# Reshaping a minibinder for a CsbD-like protein

The target is a CsbD-like domain-containing protein from Acidobacteriota.

Target sequence: MHHDEIKGKVEQGQGKLKQVIGRATADQRLRDEGVADEVAGEAREDVGRAKRKIGEAIEDVGERIKR

Starting binder: HEEEEEQEELEEEAEENLAELDEELAIMQDLAEKIVDVRNEIREVIEHDPDPGSPEGRRLIRRLIRLLIKLYFHAVRAQEIMDRILELSEKMDD

Structure prediction before any mutation:
Amino acid sequence: MHHDEIKGKVEQGQGKLKQVIGRATADQRLRDEGVADEVAGEAREDVGRAKRKIGEAIEDVGERIKR
Amino acid sequence: HEEEEEQEELEEEAEENLAELDEELAIMQDLAEKIVDVRNEIREVIEHDPDPGSPEGRRLIRRLIRLLIKLYFHAVRAQEIMDRILELSEKMDD
């Protein structure tokens, strides 16, 4: 496989990763989050932290591809 | 020739990592679909029974959290695989 094709496939993978993360984390907050928040407050922090890490990872990969 | 053999090994390793990436992305797509379904189910439960802390609501929220954690695990793996492929691609560019 030619190395240009390899970089193209990584770019496709990055796009899919962004789409999957965006769909799973779309800002469709539950209006009754207050009720669910008390039950899952600690888990929400874990989710929020993981969202930031994934966003940073996607950004890092994008910069390396553009290089 | 030794350089020719090294180039072939790099290409083979890149192809293996690309296949692994596709597998991780497929798992993530499946997880994302399940996450959307669970969020819709939570919305319906709250609409019909706005009781805070209902057992069904708590079960669905726990499932949502578990799915999100799985998604993050696979996202981290996908990023690691992409990093490795890019490193291999840079070596082949030489």

Every structure and outcome here is a computer prediction, not a laboratory measurement.

## Round 1

The binder's glutamate 11 changes to isoleucine and glutamate 90 to arginine. The pair is predicted to be neutral and is not kept. Glu11 in the first helix only grazes target Met1, and isoleucine adds just a faint touch of target Ile6, perhaps too little to matter. Position 90, in the second helix, has no lasting target contact either way.

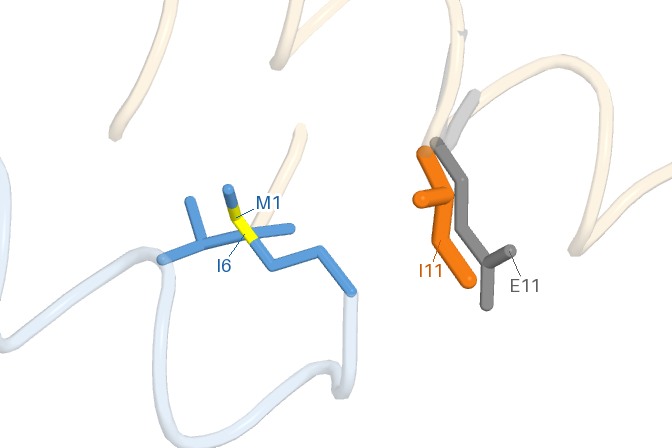
Glutamate 11 to isoleucine near Met1 and Ile6, with the old side chain gray, the new one orange and target residues blue. Each close-up shows one of several predicted models, with close polar atoms joined by dashes; some don't hold up in repeat predictions, and the text doesn't count them.

## Round 2

Next come leucine 68 to isoleucine and glutamine 79 to asparagine, both in the second helix. The variant performs about as well in silico, so the starting design stays. Leu68 rests on target Val47, and Gln79 on target Ala57 and Val61. The variant cannot be placed reliably, leaving the tie unexplained.

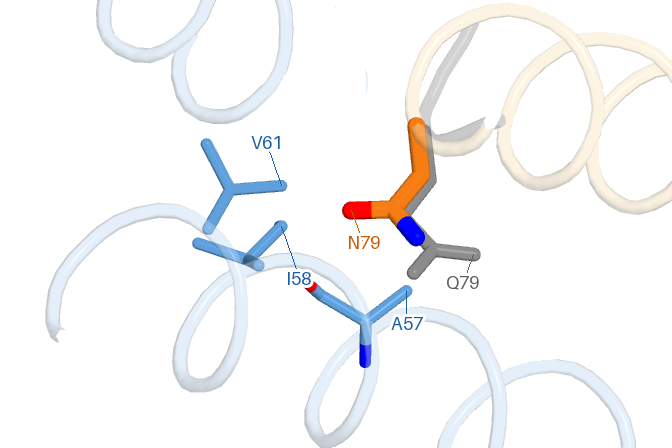
Glutamine 79 to asparagine, with target Ala57, Ile58 and Val61.

## Round 3

A single replacement, valine 38 to alanine, is predicted to be beneficial and gives a new best design so far. Neither side chain makes steady target contact, yet the binder repositions. Its Leu64 and Ile65 now meet target Val61, and its Ile61 meets target Ile65, while its Asp83 loses a salt bridge to target Arg64. The effect looks indirect, perhaps arising from how the binder's helices fit together.

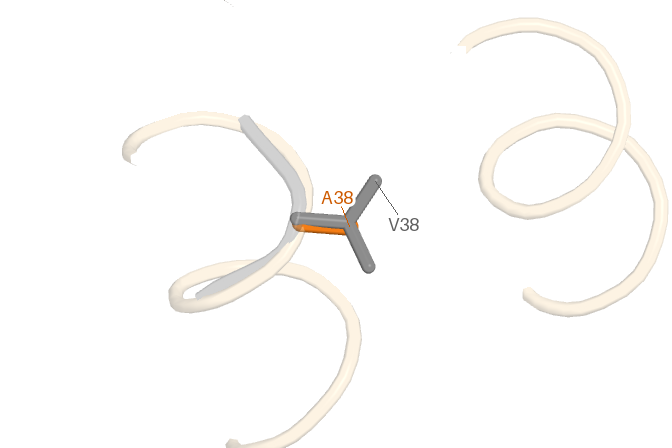
Valine 38 to alanine, with no target residue near enough to show.

## Round 4

The first helix takes leucine 18 to phenylalanine and glutamate 33 to aspartate. This design is predicted to bind better, and both replacements carry forward. Leu18 touches target Met1 and Lys9, whereas the broader ring covers Ile6, Lys9 and Val10, a largely nonpolar surface. Asp33 forms a salt bridge with target Arg23, which glutamate only brushes. Either change could explain the gain.

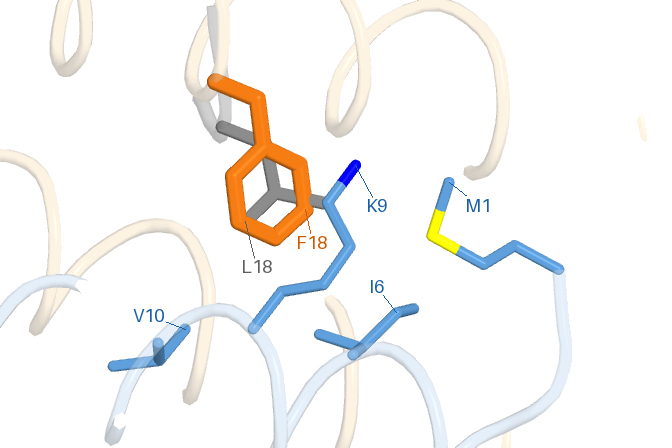
Leucine 18 to phenylalanine beside target Met1, Ile6, Lys9 and Val10.

## Round 5

Near the binder's tail, serine 89 becomes aspartate and aspartate 93 becomes proline. The variant underperforms in silico and is dropped. Asp89 keeps serine's contact with target Ile6, and both new residues hydrogen-bond to target His3. However, binder Leu64 and Leu68 lose target Val61 and Ala57, and binder Gln79 loses its hydrogen bond to target Lys51. Those losses may outweigh the new bonds.

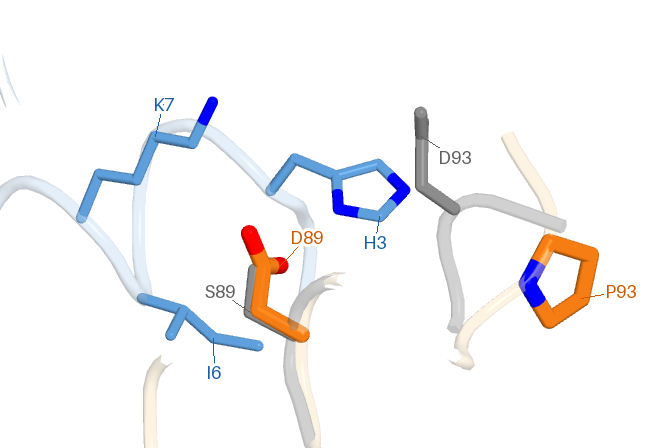
Serine 89 to aspartate and aspartate 93 to proline, near target His3, Ile6 and Lys7.

## Round 6

Methionine 28 to alanine is paired with isoleucine 65 to alanine. The prediction is strongly deleterious, and neither is kept. Met28 spans target Leu17, Val20 and Ile21, while alanine scarcely reaches Val20. Binder position 65 loses target Val61, and the binder settles differently. Removing hydrophobic bulk from both helices probably weakens their hold.

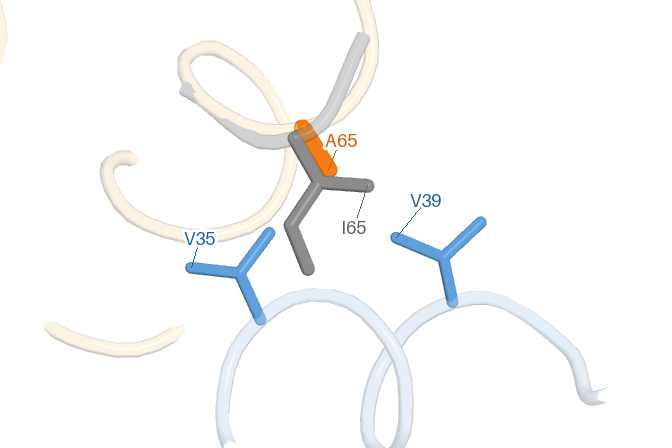
Isoleucine 65 to alanine, with target Val35 and Val39.

## Round 7

This round tries phenylalanine 18 to tryptophan and leucine 25 to tyrosine. Predicted binding is much worse, so both are discarded. Phe18 covers target Ile6, Lys9 and Val10, and Leu25 lies against target Lys16 and Leu17. The larger rings may crowd these sites, but no dependable arrangement emerges to check that.

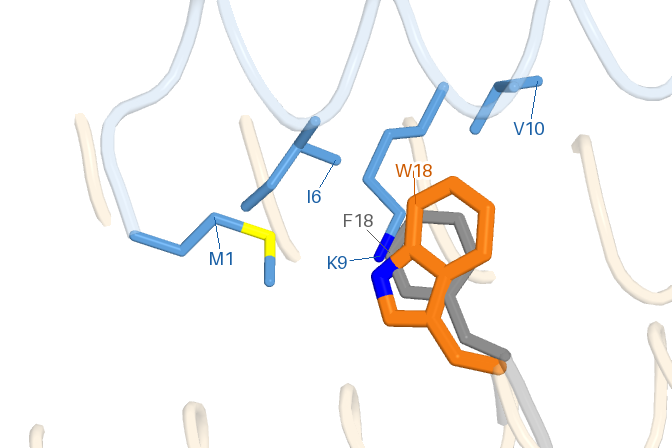
Phenylalanine 18 to tryptophan, overlaid on the earlier complex by target Met1, Ile6, Lys9 and Val10.

## Round 8

Leucine 64 changes to glycine and aspartate 93 to glutamate. The pair badly underperforms in silico and is left behind. Leu64 contacts target Val61, while Asp93 hardly reaches target His3. The new complex is uncertain, but glycine is the likelier cause, since it removes a hydrophobic side chain and tends to destabilize helices.

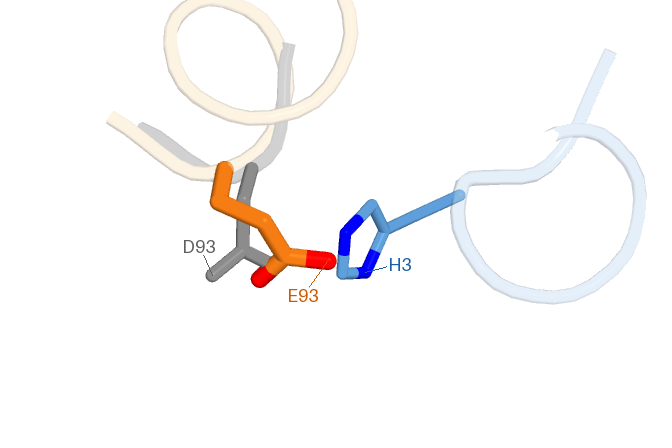
Aspartate 93 to glutamate, overlaid on the earlier complex near target His3.

## Round 9

Here the replacements are methionine 28 to phenylalanine and alanine 78 to leucine. They are predicted to be highly deleterious and are not retained. Met28 and, more faintly, Ala78 both touch target Leu17, so enlarging both may overfill a shared space. The modelled placement is too doubtful to confirm this.

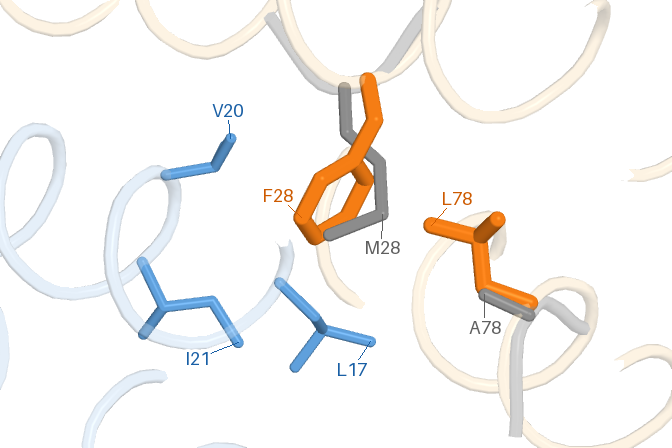
Methionine 28 to phenylalanine and alanine 78 to leucine, overlaid by target Leu17, Val20 and Ile21.

## Round 10

Methionine 28 becomes isoleucine and alanine 32 becomes serine. The variant is predicted to bind worse and is set aside. Ile28 keeps target Leu17 and Val20 but misses Ile21. Ser32 hydrogen-bonds to the backbone of target Val20, which alanine only skims. That bond may not make up for losing methionine's long, flexible reach.

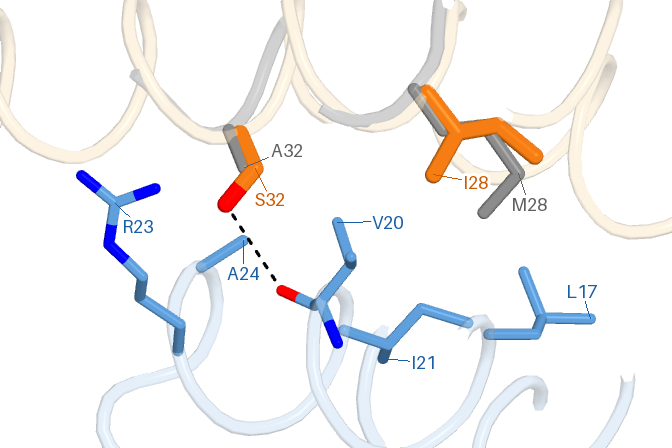
Methionine 28 to isoleucine and alanine 32 to serine, with target Leu17, Val20, Ile21, Arg23 and Ala24.

## Round 11

Serine 89 to aspartate returns on its own. It is predicted to be strongly deleterious, so serine stays. Ser89 sits against target Ile6, where a charge may be costly to bury, though this variant yields no trustworthy complex. The milder loss in round 5 suggests that Pro93 partly offsets the aspartate.

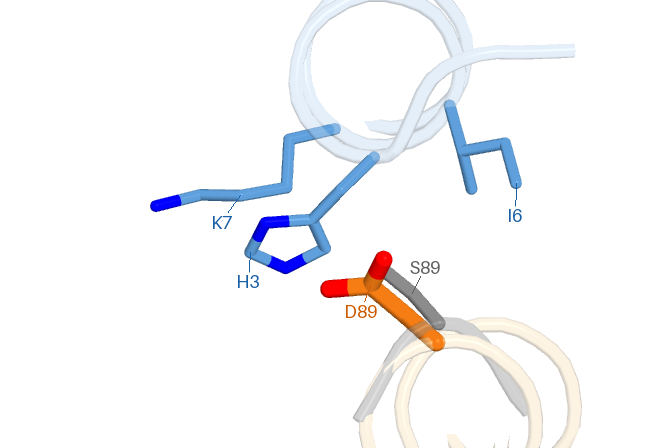
Serine 89 to aspartate, overlaid on the earlier complex near target His3, Ile6 and Lys7.

## Round 12

Glutamine 29 to alanine, valine 76 to asparagine and aspartate 93 to proline arrive together. The trio outperforms in silico and joins the best design so far. Ala29, like glutamine, only brushes target Val20 and Arg23, and Pro93 has no steady contact. Asn76 turns valine's glancing touch of target Lys51 into a hydrogen bond, and binder Ala75 now meets that lysine too. An amide suits a lysine's charged tip, but its contribution is not isolated.

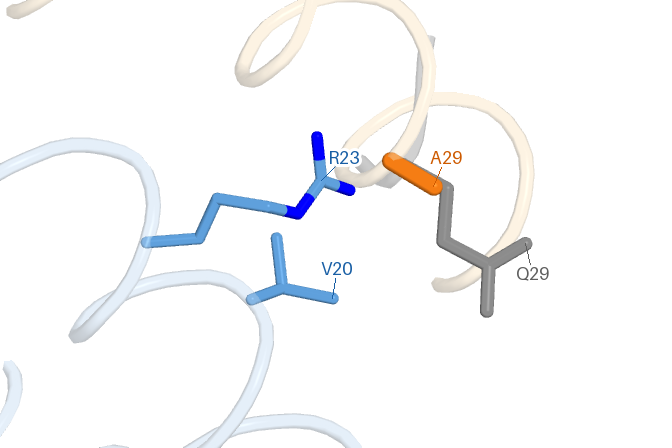
Glutamine 29 to alanine beside target Val20 and Arg23.

## Round 13

The replacements are phenylalanine 18 to tyrosine, aspartate 33 to alanine and asparagine 76 to serine. Together they are predicted to bind far worse, and none survives. Tyrosine brings a hydroxyl toward target Ile6 and Val10, alanine cannot form the salt bridge to target Arg23, and serine may fall short of target Lys51. Without a credible complex, these remain possibilities.

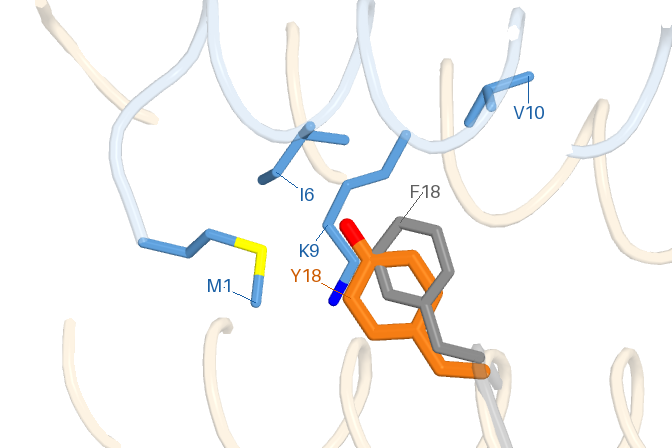
Phenylalanine 18 to tyrosine, overlaid by target Met1, Ile6, Lys9 and Val10.

## Round 14

The second helix receives leucine 68 to tryptophan and methionine 82 to tryptophan. This variant underperforms heavily in silico and is dropped. Leu68 nestles against target Ala57 and Ile58, and Met82 against target Val10 and Gln14. Bulky, rigid rings may not fit there, although their positions cannot be modelled with confidence.

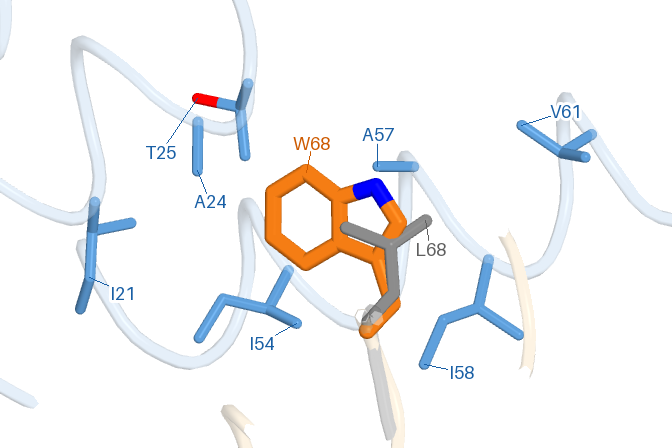
Leucine 68 to tryptophan, overlaid among target Ile21, Ala24, Thr25, Ile54, Ala57, Ile58 and Val61.

## Round 15

Leucine 71 changes to glutamate. The predicted effect is severely deleterious, and leucine remains. Leu71 leans on target Ile54, a nonpolar partner that offers a carboxylate nothing in return for shedding water. That mismatch is a plausible cause, though the variant's docking is unresolved.

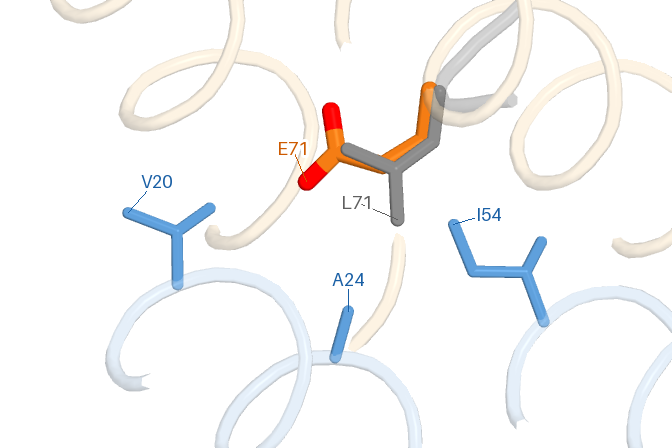
Leucine 71 to glutamate, overlaid near target Val20, Ala24 and Ile54.

## Round 16

Leucine 64 to methionine accompanies alanine 75 to glutamate. Binding is predicted to be much worse, so neither carries forward. Leu64 touches target Val61, and Ala75 touches target Lys51. Glutamate might pair with that lysine, but it could also push a charge among nearby hydrophobic residues. No reliable structure settles the matter.

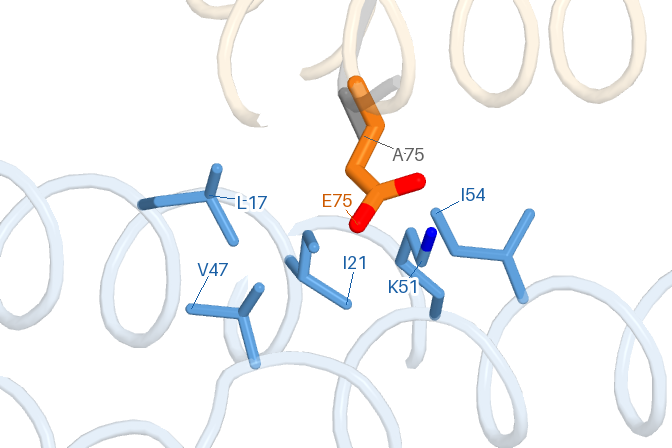
Alanine 75 to glutamate, overlaid among target Leu17, Ile21, Val47, Lys51 and Ile54.

## Round 17

Leucine 25 becomes methionine. The replacement is predicted to be neutral, and the best design so far keeps leucine. Both side chains contact target Lys16 and Leu17, as suits their similar size and greasiness. Elsewhere, binder Met28 loses target Val20 and Ile21, while binder Leu68 gains target Ile54.

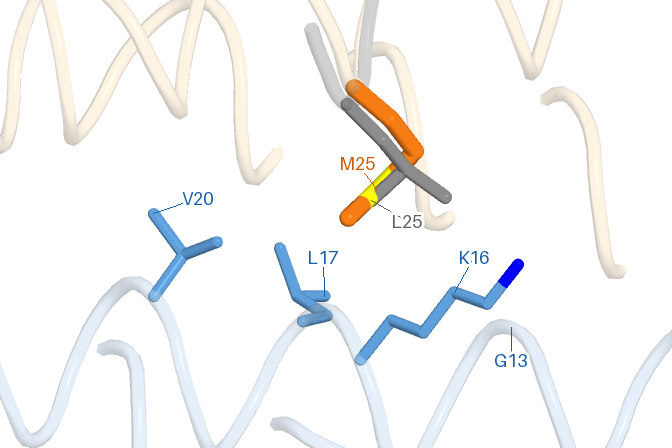
Leucine 25 to methionine, with target Gly13, Lys16, Leu17 and Val20.

## Round 18

Glutamate 11 changes to glutamine and isoleucine 61 to arginine. The combination is predicted to be beneficial and is adopted. Gln11 preserves a hydrogen bond to the backbone of target Met1 and also nestles against that residue. Where isoleucine meets only target Ile65, binder Arg61 stretches across target Val61, Arg64 and Ile65. Its long carbon chain may compensate for the like charge on Arg64, though either replacement could drive the gain.

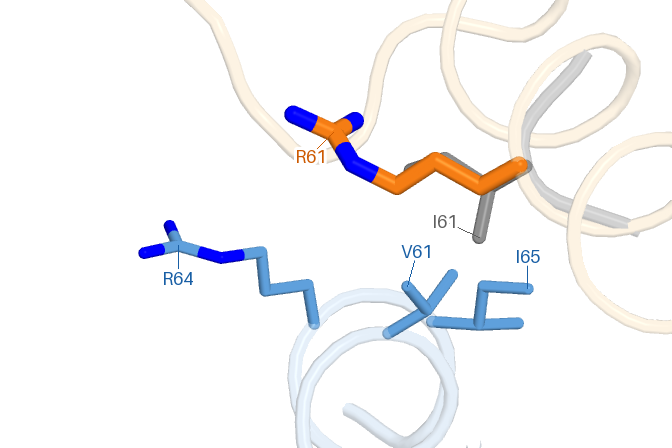
Isoleucine 61 to arginine beside target Val61, Arg64 and Ile65.

## Round 19

Leucine 25 to tyrosine is combined with aspartate 94 to leucine. The result greatly underperforms in silico and is not kept. Tyr25 hydrogen-bonds to the backbone of target Gly13 but gives up Leu17, and binder Met28 loses target Val20 and Ile21. Leu94 touches target His3 but lacks aspartate's hydrogen bonds to His2 and His3. Tyr25 also features in round 7's steep decline, making it suspect, though it is never tested alone.

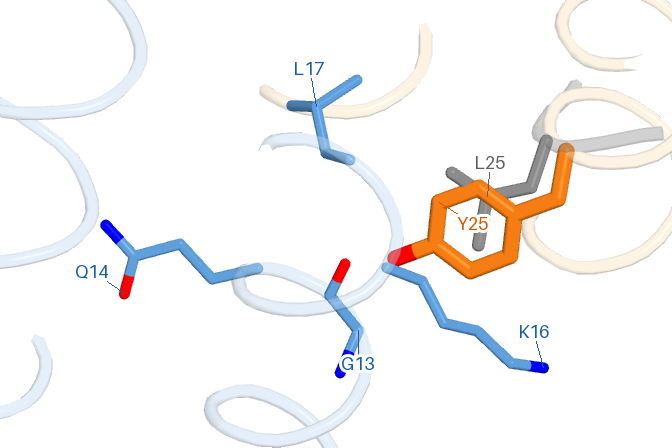
Leucine 25 to tyrosine, with target Gly13, Gln14, Lys16 and Leu17.

## What the predictions favor

The best design comes from round 18 and includes the replacements from rounds 3, 4 and 12. It is predicted to bind far better than the starting binder, with a confidently modelled interface.

Final binder: HEEEEEQEELQEEAEENFAELDEELAIMADLADKIVDARNEIREVIEHDPDPGSPEGRRLRRRLIRLLIKLYFHANRAQEIMDRILELSEKMPD

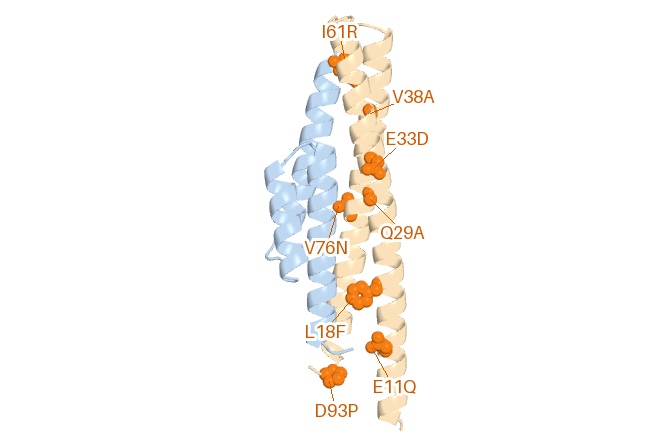
The final complex, with the target pale blue, the binder pale orange and replaced side chains as orange spheres.

The predictions favor hydrophobic coverage from both binder helices. In the first, that means Phe18 over target Ile6 and Val10, leucine or methionine at 25 against target Leu17, and flexible Met28 reaching target Val20 and Ile21. In the second, Leu64, Ile65, Leu68, Leu71 and Tyr72 cover the target's Ile54 to Val61 stretch, while Met82, Ile85 and Leu86 gather around target Val10. Away from the interface, a small alanine is preferred to valine at binder position 38.

Polar residues fit where they find partners: binder Gln11 with target Met1, Asp33 with target Arg23, Asn76 and Gln79 with target Lys51, and the tail with target His2 and His3. Binder Arg61 lies along the target's far end. Many of these positions are only tested in combination, or not at all, so their individual worth is uncertain.

The predictions disfavor acidic side chains at binder positions 71 and 89, and combinations that strip hydrophobic contacts or force larger rings into filled sites. An extra hydrogen bond appears to be a poor trade when it comes with lost packing.